# Reshaping a nanobody against acid phosphatase

Our target is an acid phosphatase from Mesangiospermae.

Target sequence: MRLISPPRSVKLNLLNLIITATISLIEHRKVPLLLWYSIKRASAYIIVLSSYSAYGKYTPQNQWLEEELPKVNRRETPWLIVLMHSPWYNSYDYHYMEGETMRVMYESWFVKYKVDVVFAGHVHAYERSERISNIAYNILNGRCVPVRDLTAPVYITIGDGGNIEGLATNMTYPQPEYSAYREASFGHAIFDIKNRTHAYYGWHRNQDGYAVEADTMWFYNRYWHPVDDSTNPDS

Starting nanobody, numbered sequentially rather than by an antibody scheme: QVQLVESGGGLVQSGDSLRLSCTASGRVSDLLYVGWYRQAPGKRRELVADIDRDGDIYYADSVKGRFTISRDNTKDTVYLQMNSLKPEDTAVYYCNAGTPSSPDEYWGKGTQVTVSS

Predicted starting complex, target first:
């Protein structure tokens, strides 16, 4: 019989999060690297998706995710976090629109199940989106466009500071309305969960160390406190 | 600041009922959630039931069907009606809430419930 304790605070370092997920899976068996899976870390439920595996309707990843999302108990793990490789909301030329097929398949589920934040890599630069969705039929100038959606996740691309391929430097212009902040820099981030309603996010350029927060946001939990968090509360 | 005051605990026999009350110092309708946790000696504090601002309710499997949580906005009070009590329900019961204006979580001091066989 499972008991639900009060949600704990936890600091999620994105590098440590990936390492912890890998170690946890290895401890239980000698298996190839899993392509998609979930892990819990304190008050966070973390779903890892595979951008390079099949994800269309009737595929194992699609079926797994459809079954996995409703299993999340937001009282046990209030924070619902998705990790993936290829970003969906990317305004850099490099890898532009590679995520569109997967986005069309899964985005409505992320909104339905109130995913708080999505982290991606692949693009060797930094970008944080607004809370945004492109699941409603909203035509502007002959195109479907994304709209602000307080029920949607924030999407964050964090370039790998250890990658030898170099920075992605070519941005599309103008900066699209879905993009809250972007910068062609390597860095690292901490998602600092305070309780079930509040988390403090900070991104640091690798060259600046931990003393400088180059981009920050207070996250309000989409399940427990789904109000506008696009403007920071008192600083 | 929100203060939460629990009342209604006591010593009862197996099969009896009790109603716990949690009275908030402010408007209970402004709280993001109100929940009841319990802690038996030597065990972790566990969620029993909660109700959020939208009125969505959760019950732990061990109490489902026996306990009922409800909210009275006119009295700024959340109730836990506990029916068909069992000795394993013996614990200190704590009220818990959060507000939109602060990242702090608020806890009452607790009320003892003892169920003898």
């Amino acid at each position: 019989m499972r008991l639900i304790s009060p949600p704990r605070s936890v600091k999620l370092n994105l590098l440590n999060l990936i390492i912890t997920a890998t170690i946890s899976l290895i401890e239980h068996r000698k298996v190839p690297l899993l392509l998609w899976y979930s892990i819990k870390r304190a008050s966070a439920y973390i779903i890892v998706l595979s951008s390079y595996s099949a994800y269309g309707k009737y595929t194992p990843q699609n079926q797994w995710l459809e079954e996995e999302l409703p299993k999340v108990n937001r009282r046990e793990t209030p924070w619902l976090i998705v990790l993936m490789h290829s970003p969906w909301y990317n305004s850099y030329d490099y890898h532009y629109m590679e995520g569109e097929t997967m986005r069309v398949m899964y985005e409505s589920w992320f909104v339905k199940y109130k995913v708080d934040v999505v982290f991606a890599g692949h693009v060797h630069a930094y970008e944080r989106s607004e809370r945004i969705s492109n699941i409603a039929y909203n035509i502007l100038n002959g195109r479907c466009v994304p709209v602000r959606d307080l029920t949607a996740p924030v999407y964050i691309t964090i370039g790998d500071g250890g990658n030898i391929e170099g920075l992605a430097t070519n941005m599309t212009y103008p900066q699209p309305e879905y993009s809250a902040y972007r910068e062609a820099s390597f860095g690292h981030a901490i998602f600092d969960i305070k309780n079930r309603t509040h988390a403090y996010y900070g991104w640091h350029r690798n060259q600046d160390g931990y003393a400088v927060e180059a981009d920050t946001m207070w996250f309000y939990n989409r399940y427990w406190h789904p109000v506008d968090d696009s403007t920071n509360p008192d600083s | 600041q929100v203060q939460l005051v629990e009342s209604g605990g006591g010593l009862v026999q197996s099969g009896d009922s009790l109603r716990l009350s949690c009275t908030a110092s402010g408007r209970v309708s402004d709280l993001l959630y109100v929940g009841w946790y319990r802690q038996a000696p030597g065990k972790r504090r566990e969620l029993v039931a909660d109700i959020d601002r939208d009125g969505d309710i959760y019950y732990a499997d061990s109490v489902k069907g026996r306990f009922t949580i409800s909210r009275d906005n006119t009295k700024d009070t959340v109730y836990l009606q506990m029916n068909s009590l069992k000795p394993e329900d013996t614990a200190v019961y704590y009220c818990n809430a959060g507000t939109p204006s602060s990242p702090d979580e608020y806890w009452g001091k607790g009320t003892q419930v003892t169920v003898s066989s």

Every structure and binding effect here is a prediction, and nothing has been measured.

## The CDR2 and CDR3 loops

We begin with I57K/P100R. The binder's Ile57, in CDR2, only grazes target Arg75, and its Pro100, in CDR3, grazes target His225. The pair is predicted to be beneficial, so this variant becomes the parent, the design we build on and compare against. Lys57 finds no lasting partner, while Arg100 hydrogen-bonds to the target's His225 and Pro226 backbone and lies against Asp228. Arginine's reach probably helps, though we cannot separate the two swaps.

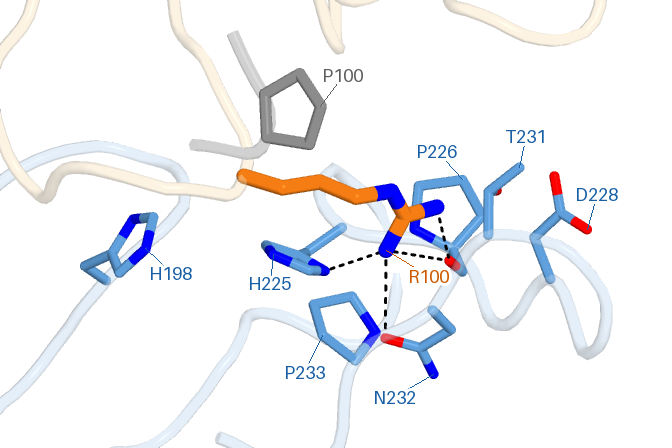
P100R, with the old side chain gray, the new one orange, and target residues including His225, Pro226 and Asp228 blue. Throughout, dashed lines are the polar contacts of just the one model drawn; the text goes by what most predictions agree on, which may be fewer bonds.

Next comes R53F/P103T. In CDR2, Arg53 forms a salt bridge with target Asp228. In CDR3, Pro103 rests on target His198 and Trp218, its backbone hydrogen-bonding to Asn195. This variant is also predicted to be beneficial, and we carry both swaps forward. Phe53 now sits on target Pro226, while Thr103 keeps the proline's contacts. Aromatic rings pair well with proline, but either swap could be responsible.

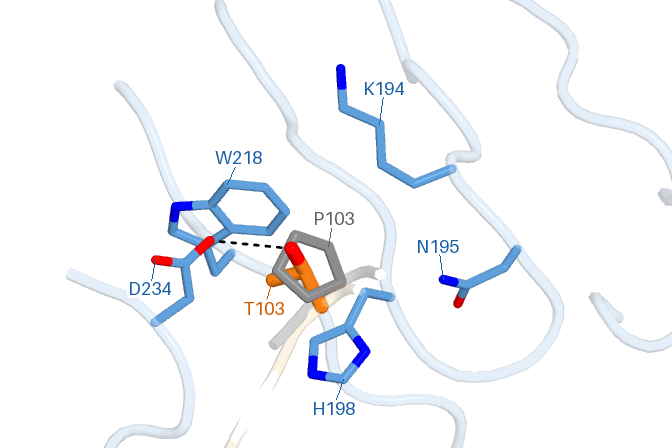
P103T among target Lys194, Asn195, His198 and Trp218.

## Around target Arg196, Arg75 and His198

Now consider Y33T/N96H. Tyr33 in CDR1 lies against target Arg196, Thr197 and Trp224, and Asn96 in CDR3 hydrogen-bonds to that same arginine. The predicted effect is strongly deleterious. Neither new residue holds a contact, and the nanobody docks differently. The swaps may have removed an anchor around Arg196.

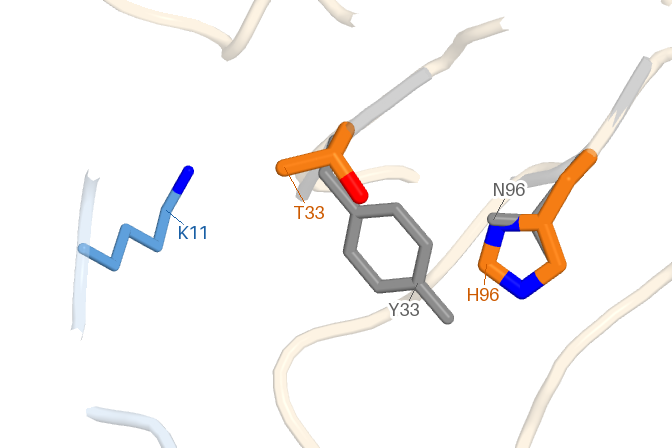
Y33T/N96H, with the old binder laid onto the new pose and target Lys11 drawn.

What about D56R, which reverses a CDR2 charge at the fringe of target Arg75? It is predicted to be strongly deleterious. Arg56 has no stable partner, and the binder's contacts with target Pro226 rearrange. These small changes hardly explain the loss, though repulsion from Arg75 is a reasonable guess.

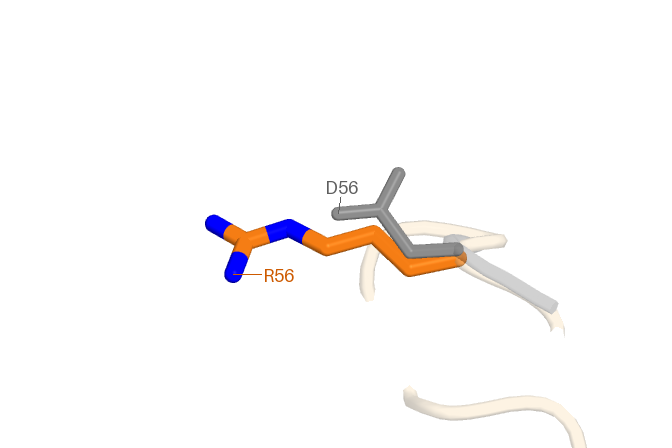
D56R, with no target residue close enough to draw.

With S102F, we enlarge a CDR3 serine that just brushes target His198. The prediction is strongly deleterious, and the variant cannot be placed reliably on the target. Perhaps the ring has no room, but we have no dependable contacts to check.

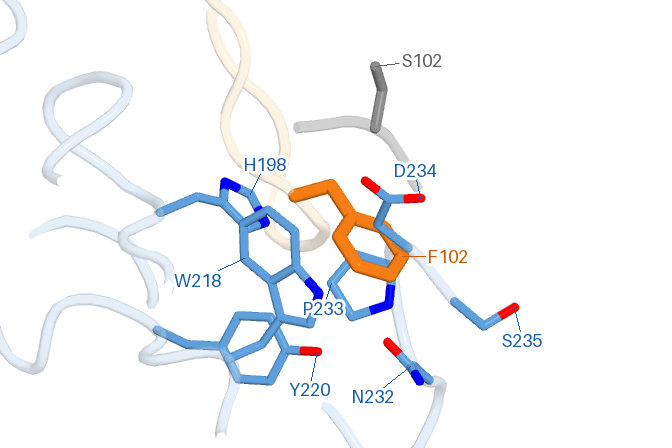
S102F laid onto the parent's pose, near target His198, Trp218 and Tyr220.

## The target loop from Tyr223 to Pro226

D52K reverses another CDR2 charge, where Asp52 makes only glancing contact with target Arg75, Tyr223 and Trp224. This swap is predicted to be beneficial and gives us a new parent. Lys52 lies along target Tyr223 and Trp224 and hydrogen-bonds to the Tyr223 backbone. The binder's Leu32 and Phe53 gain contacts on this loop, although Arg100 gives some up. Lysine seems to suit the site, offering a hydrocarbon stem to the rings and an amine to the backbone.

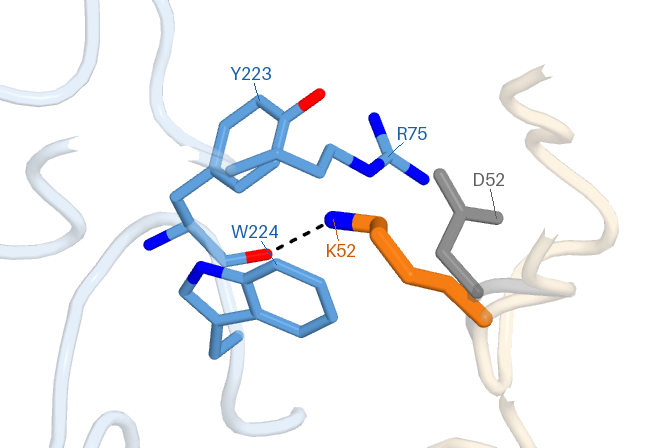
D52K beside target Arg75, Tyr223 and Trp224.

Nearby is L32M/F53L. Leu32 in CDR1 touches target Thr197, His225 and Pro226, while Phe53 spans target Trp224, His225 and Pro226. Together the swaps are predicted to be deleterious. Met32 keeps the same partners, but Leu53 reaches only Pro226, and the binder's Lys52 now sits near the like-charged target Lys114. Losing the broad ring is a plausible cause, though the methionine may contribute.

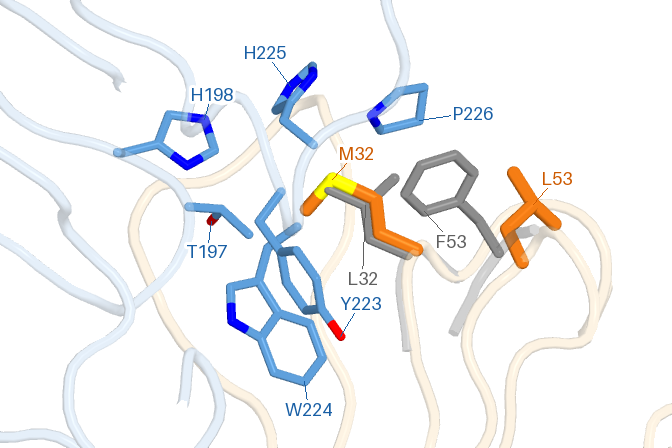
L32M/F53L against target Thr197, Trp224, His225 and Pro226.

## The two target arginines and the CDR3 edge

Take D50W/N96S. Asp50 in CDR2 forms a salt bridge with target Arg75, and Asn96 has its hydrogen bond to target Arg196. We get a strongly deleterious prediction, with no trustworthy binding arrangement. Putting bulk in place of a charge partner could be costly, and serine may be too short to reach Arg196.

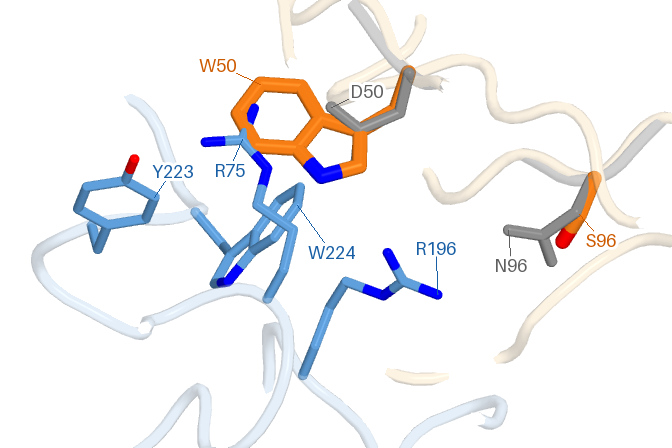
D50W/N96S laid onto the parent's pose, with target Arg75, Arg196, Tyr223 and Trp224.

D50M/N96D changes the same partners of target Arg75 and Arg196, this time to a flexible nonpolar chain and an acid. It too is predicted to be strongly deleterious. Met50 settles against target Trp224, and Asp96 scarcely reaches Arg196. The binder's Asp56 also loses a salt bridge it makes to Arg75 in the parent, and Tyr58 leaves target Ile4. Stripping Arg75 of its acidic partners looks like part of the cost.

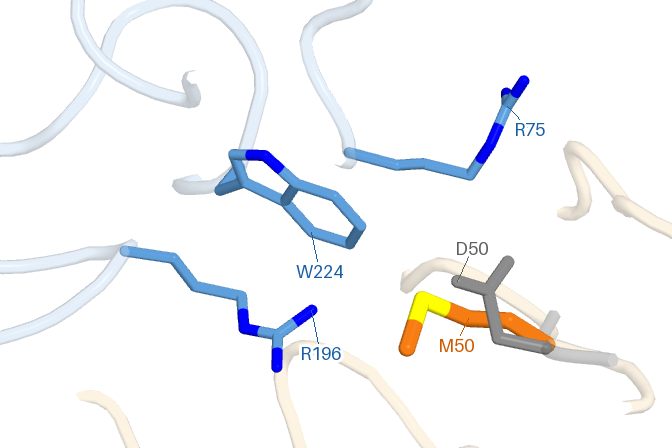
D50M near target Arg75, Arg196 and Trp224.

We turn to Y33L/S101D. In this parent, Tyr33 hydrogen-bonds to target Arg196 while lying against it, Thr197 and Trp224. Ser101 in CDR3 has no regular partner. The combination is predicted to be strongly deleterious. Leu33 retains only Trp224, Asp101 stays unengaged, and framework Tyr37 loses its hydrogen bond to Arg196. Leucine probably cannot replace both the ring and the hydroxyl, although the added charge may matter too.

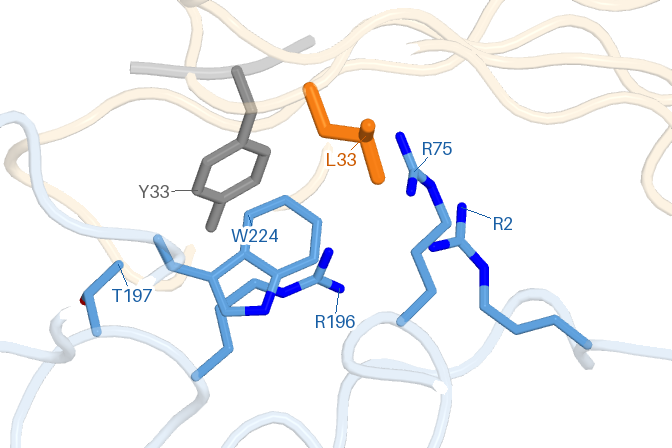
Y33L with target Arg75, Arg196, Thr197 and Trp224.

Suppose we remove that unengaged serine's side chain with S101G. The predicted effect is neutral, and the parent stays. Gly101 makes a backbone-to-backbone hydrogen bond with target Asp234, and the binder's Asp61 meets target Met1. Both partners lie at the target's chain ends, where flexibility may make contacts worth little.

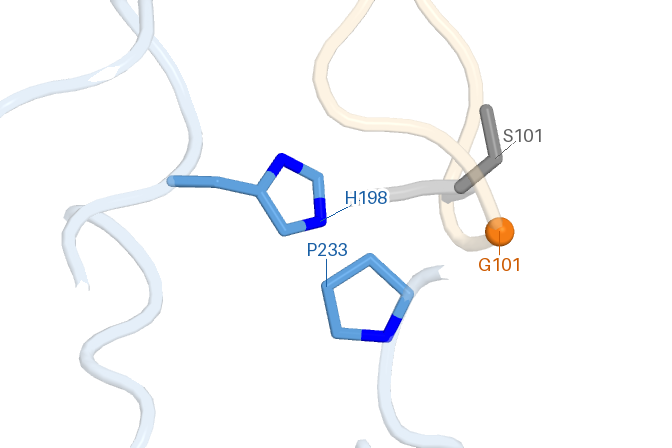
S101G near target His198 and Pro233.

Y33I/R100A replaces the tyrosine on target Arg196, Thr197 and Trp224, along with an arginine that now touches target His198 and Pro226 and forms a salt bridge with Asp228. This variant is predicted to be strongly deleterious. Ile33 contacts target Arg75 and Trp224, Ala100 contacts only target Thr197, and the binder's Glu105 loses its salt bridge to Arg196. Both swaps remove polar interactions, so both may share the blame.

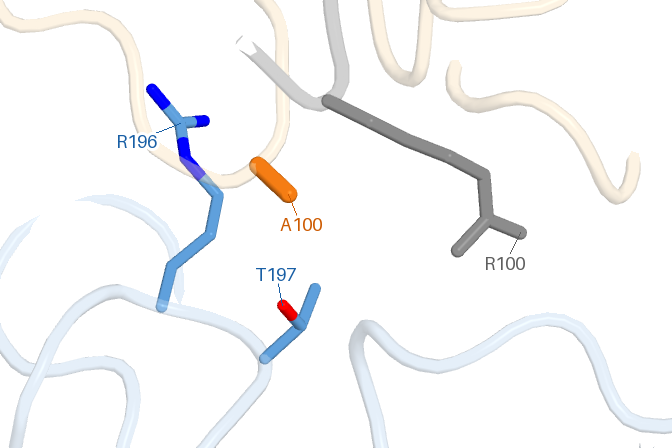
R100A, with the old binder laid onto the new pose beside target Arg196 and Thr197.

In Y58N/N96P, we change a CDR2 tyrosine resting on target Ile4 and Arg75, and the asparagine bonded to target Arg196. Here the prediction is strongly deleterious. Neither replacement keeps a contact, and the nanobody shifts. Its Tyr33 loses the hydrogen bond to Arg196, Tyr37 leaves target Pro6, and Leu47 loses its backbone pairing with Ile4. The missing ring, or backbone strain from proline, may unsettle the whole face.

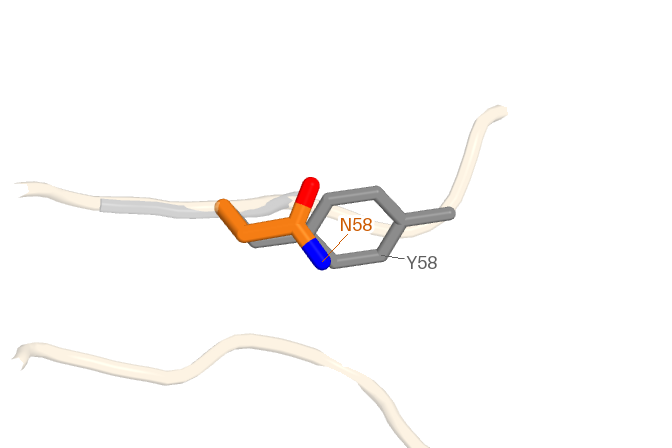
Y58N, with the old binder laid onto the new pose and no target residue near enough to draw.

K52S/E105S shortens two charged side chains. Lys52 lies on target Tyr223 and Trp224, while Glu105 in CDR3 touches target Asn195 and pairs with Arg196. The swaps are predicted to be strongly deleterious. Ser52 merely skims Trp224, Ser105 skims Asn195, and the binder's Phe53 comes off Trp224. Serine apparently lacks the reach at one or both sites, and a new salt bridge from binder Asp50 to Arg196 does not compensate.

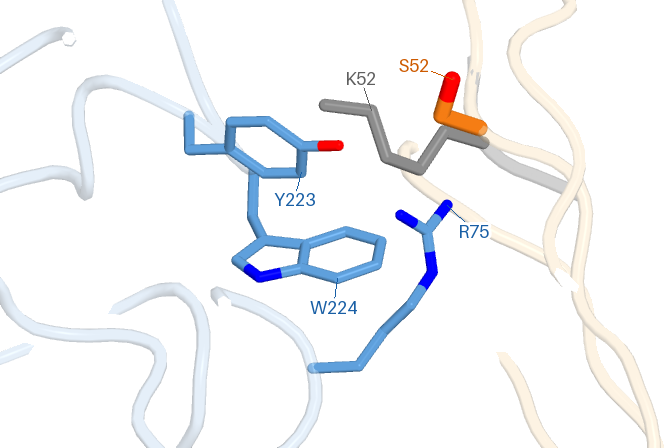
K52S beside target Arg75, Tyr223 and Trp224.

Now N96E/S101N alters the asparagine bonded to target Arg196 and the free CDR3 serine. It is predicted to be neutral, so we keep the parent. Glu96 forms a salt bridge with Arg196 as Glu105 loses its own, and Asn101 finds no partner. We seem to have traded one salt bridge for another.

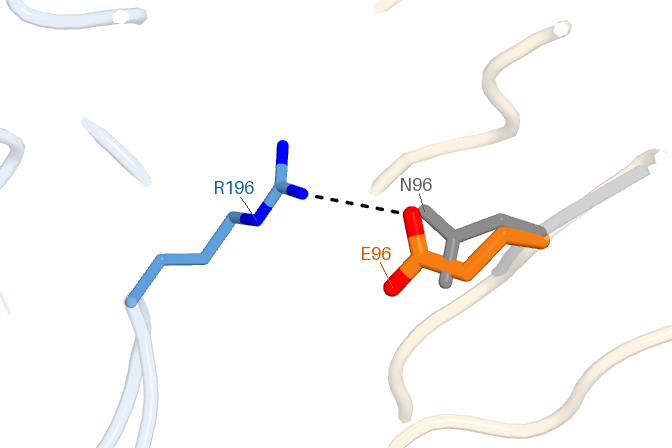
N96E with target Arg196.

## The whole interface

Our best design carries D52K/R53F/I57K/P100R/P103T. Together these swaps are predicted to be strongly beneficial relative to the start, and the interface is modelled with confidence.

Final sequence: QVQLVESGGGLVQSGDSLRLSCTASGRVSDLLYVGWYRQAPGKRRELVADIKFDGDKYYADSVKGRFTISRDNTKDTVYLQMNSLKPEDTAVYYCNAGTRSSTDEYWGKGTQVTVSS

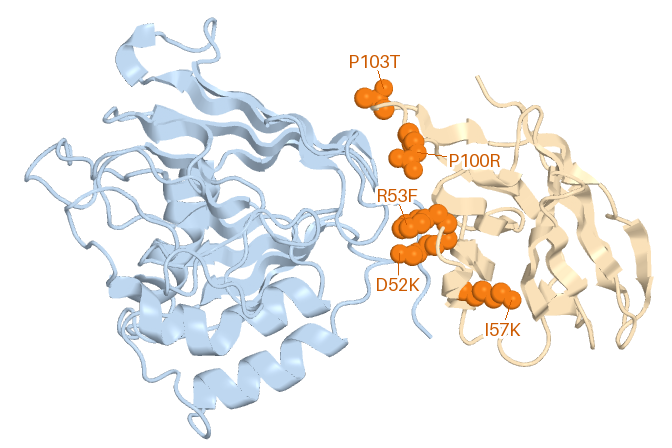
The final complex, with the target pale blue, the binder pale orange, and side chains that differ from the start as orange spheres.

So what does this target want? The predictions favor polar and aromatic partners around its two arginines. Target Arg75 takes the binder's acidic Asp50 and Asp56, with Tyr58 alongside. Target Arg196 takes Tyr33, Tyr37, Glu105 and Asn96, where glutamate also appears tolerable. Framework residues, including Leu47 and Trp107, hold the target's N-terminal stretch, though no variant changes them.

Along the target's Tyr223 to Asp228, the predictions favor long or broad binder side chains: lysine at 52, phenylalanine at 53 and arginine at 100. Only Lys52 shows its benefit in isolation. Position 101 accepts glycine or asparagine with little predicted change.

The predictions argue against arginine at 56 and phenylalanine at 102. On the evidence of paired swaps, they also discourage removing the tyrosines at 33 and 58 or the acids at 50 and 105.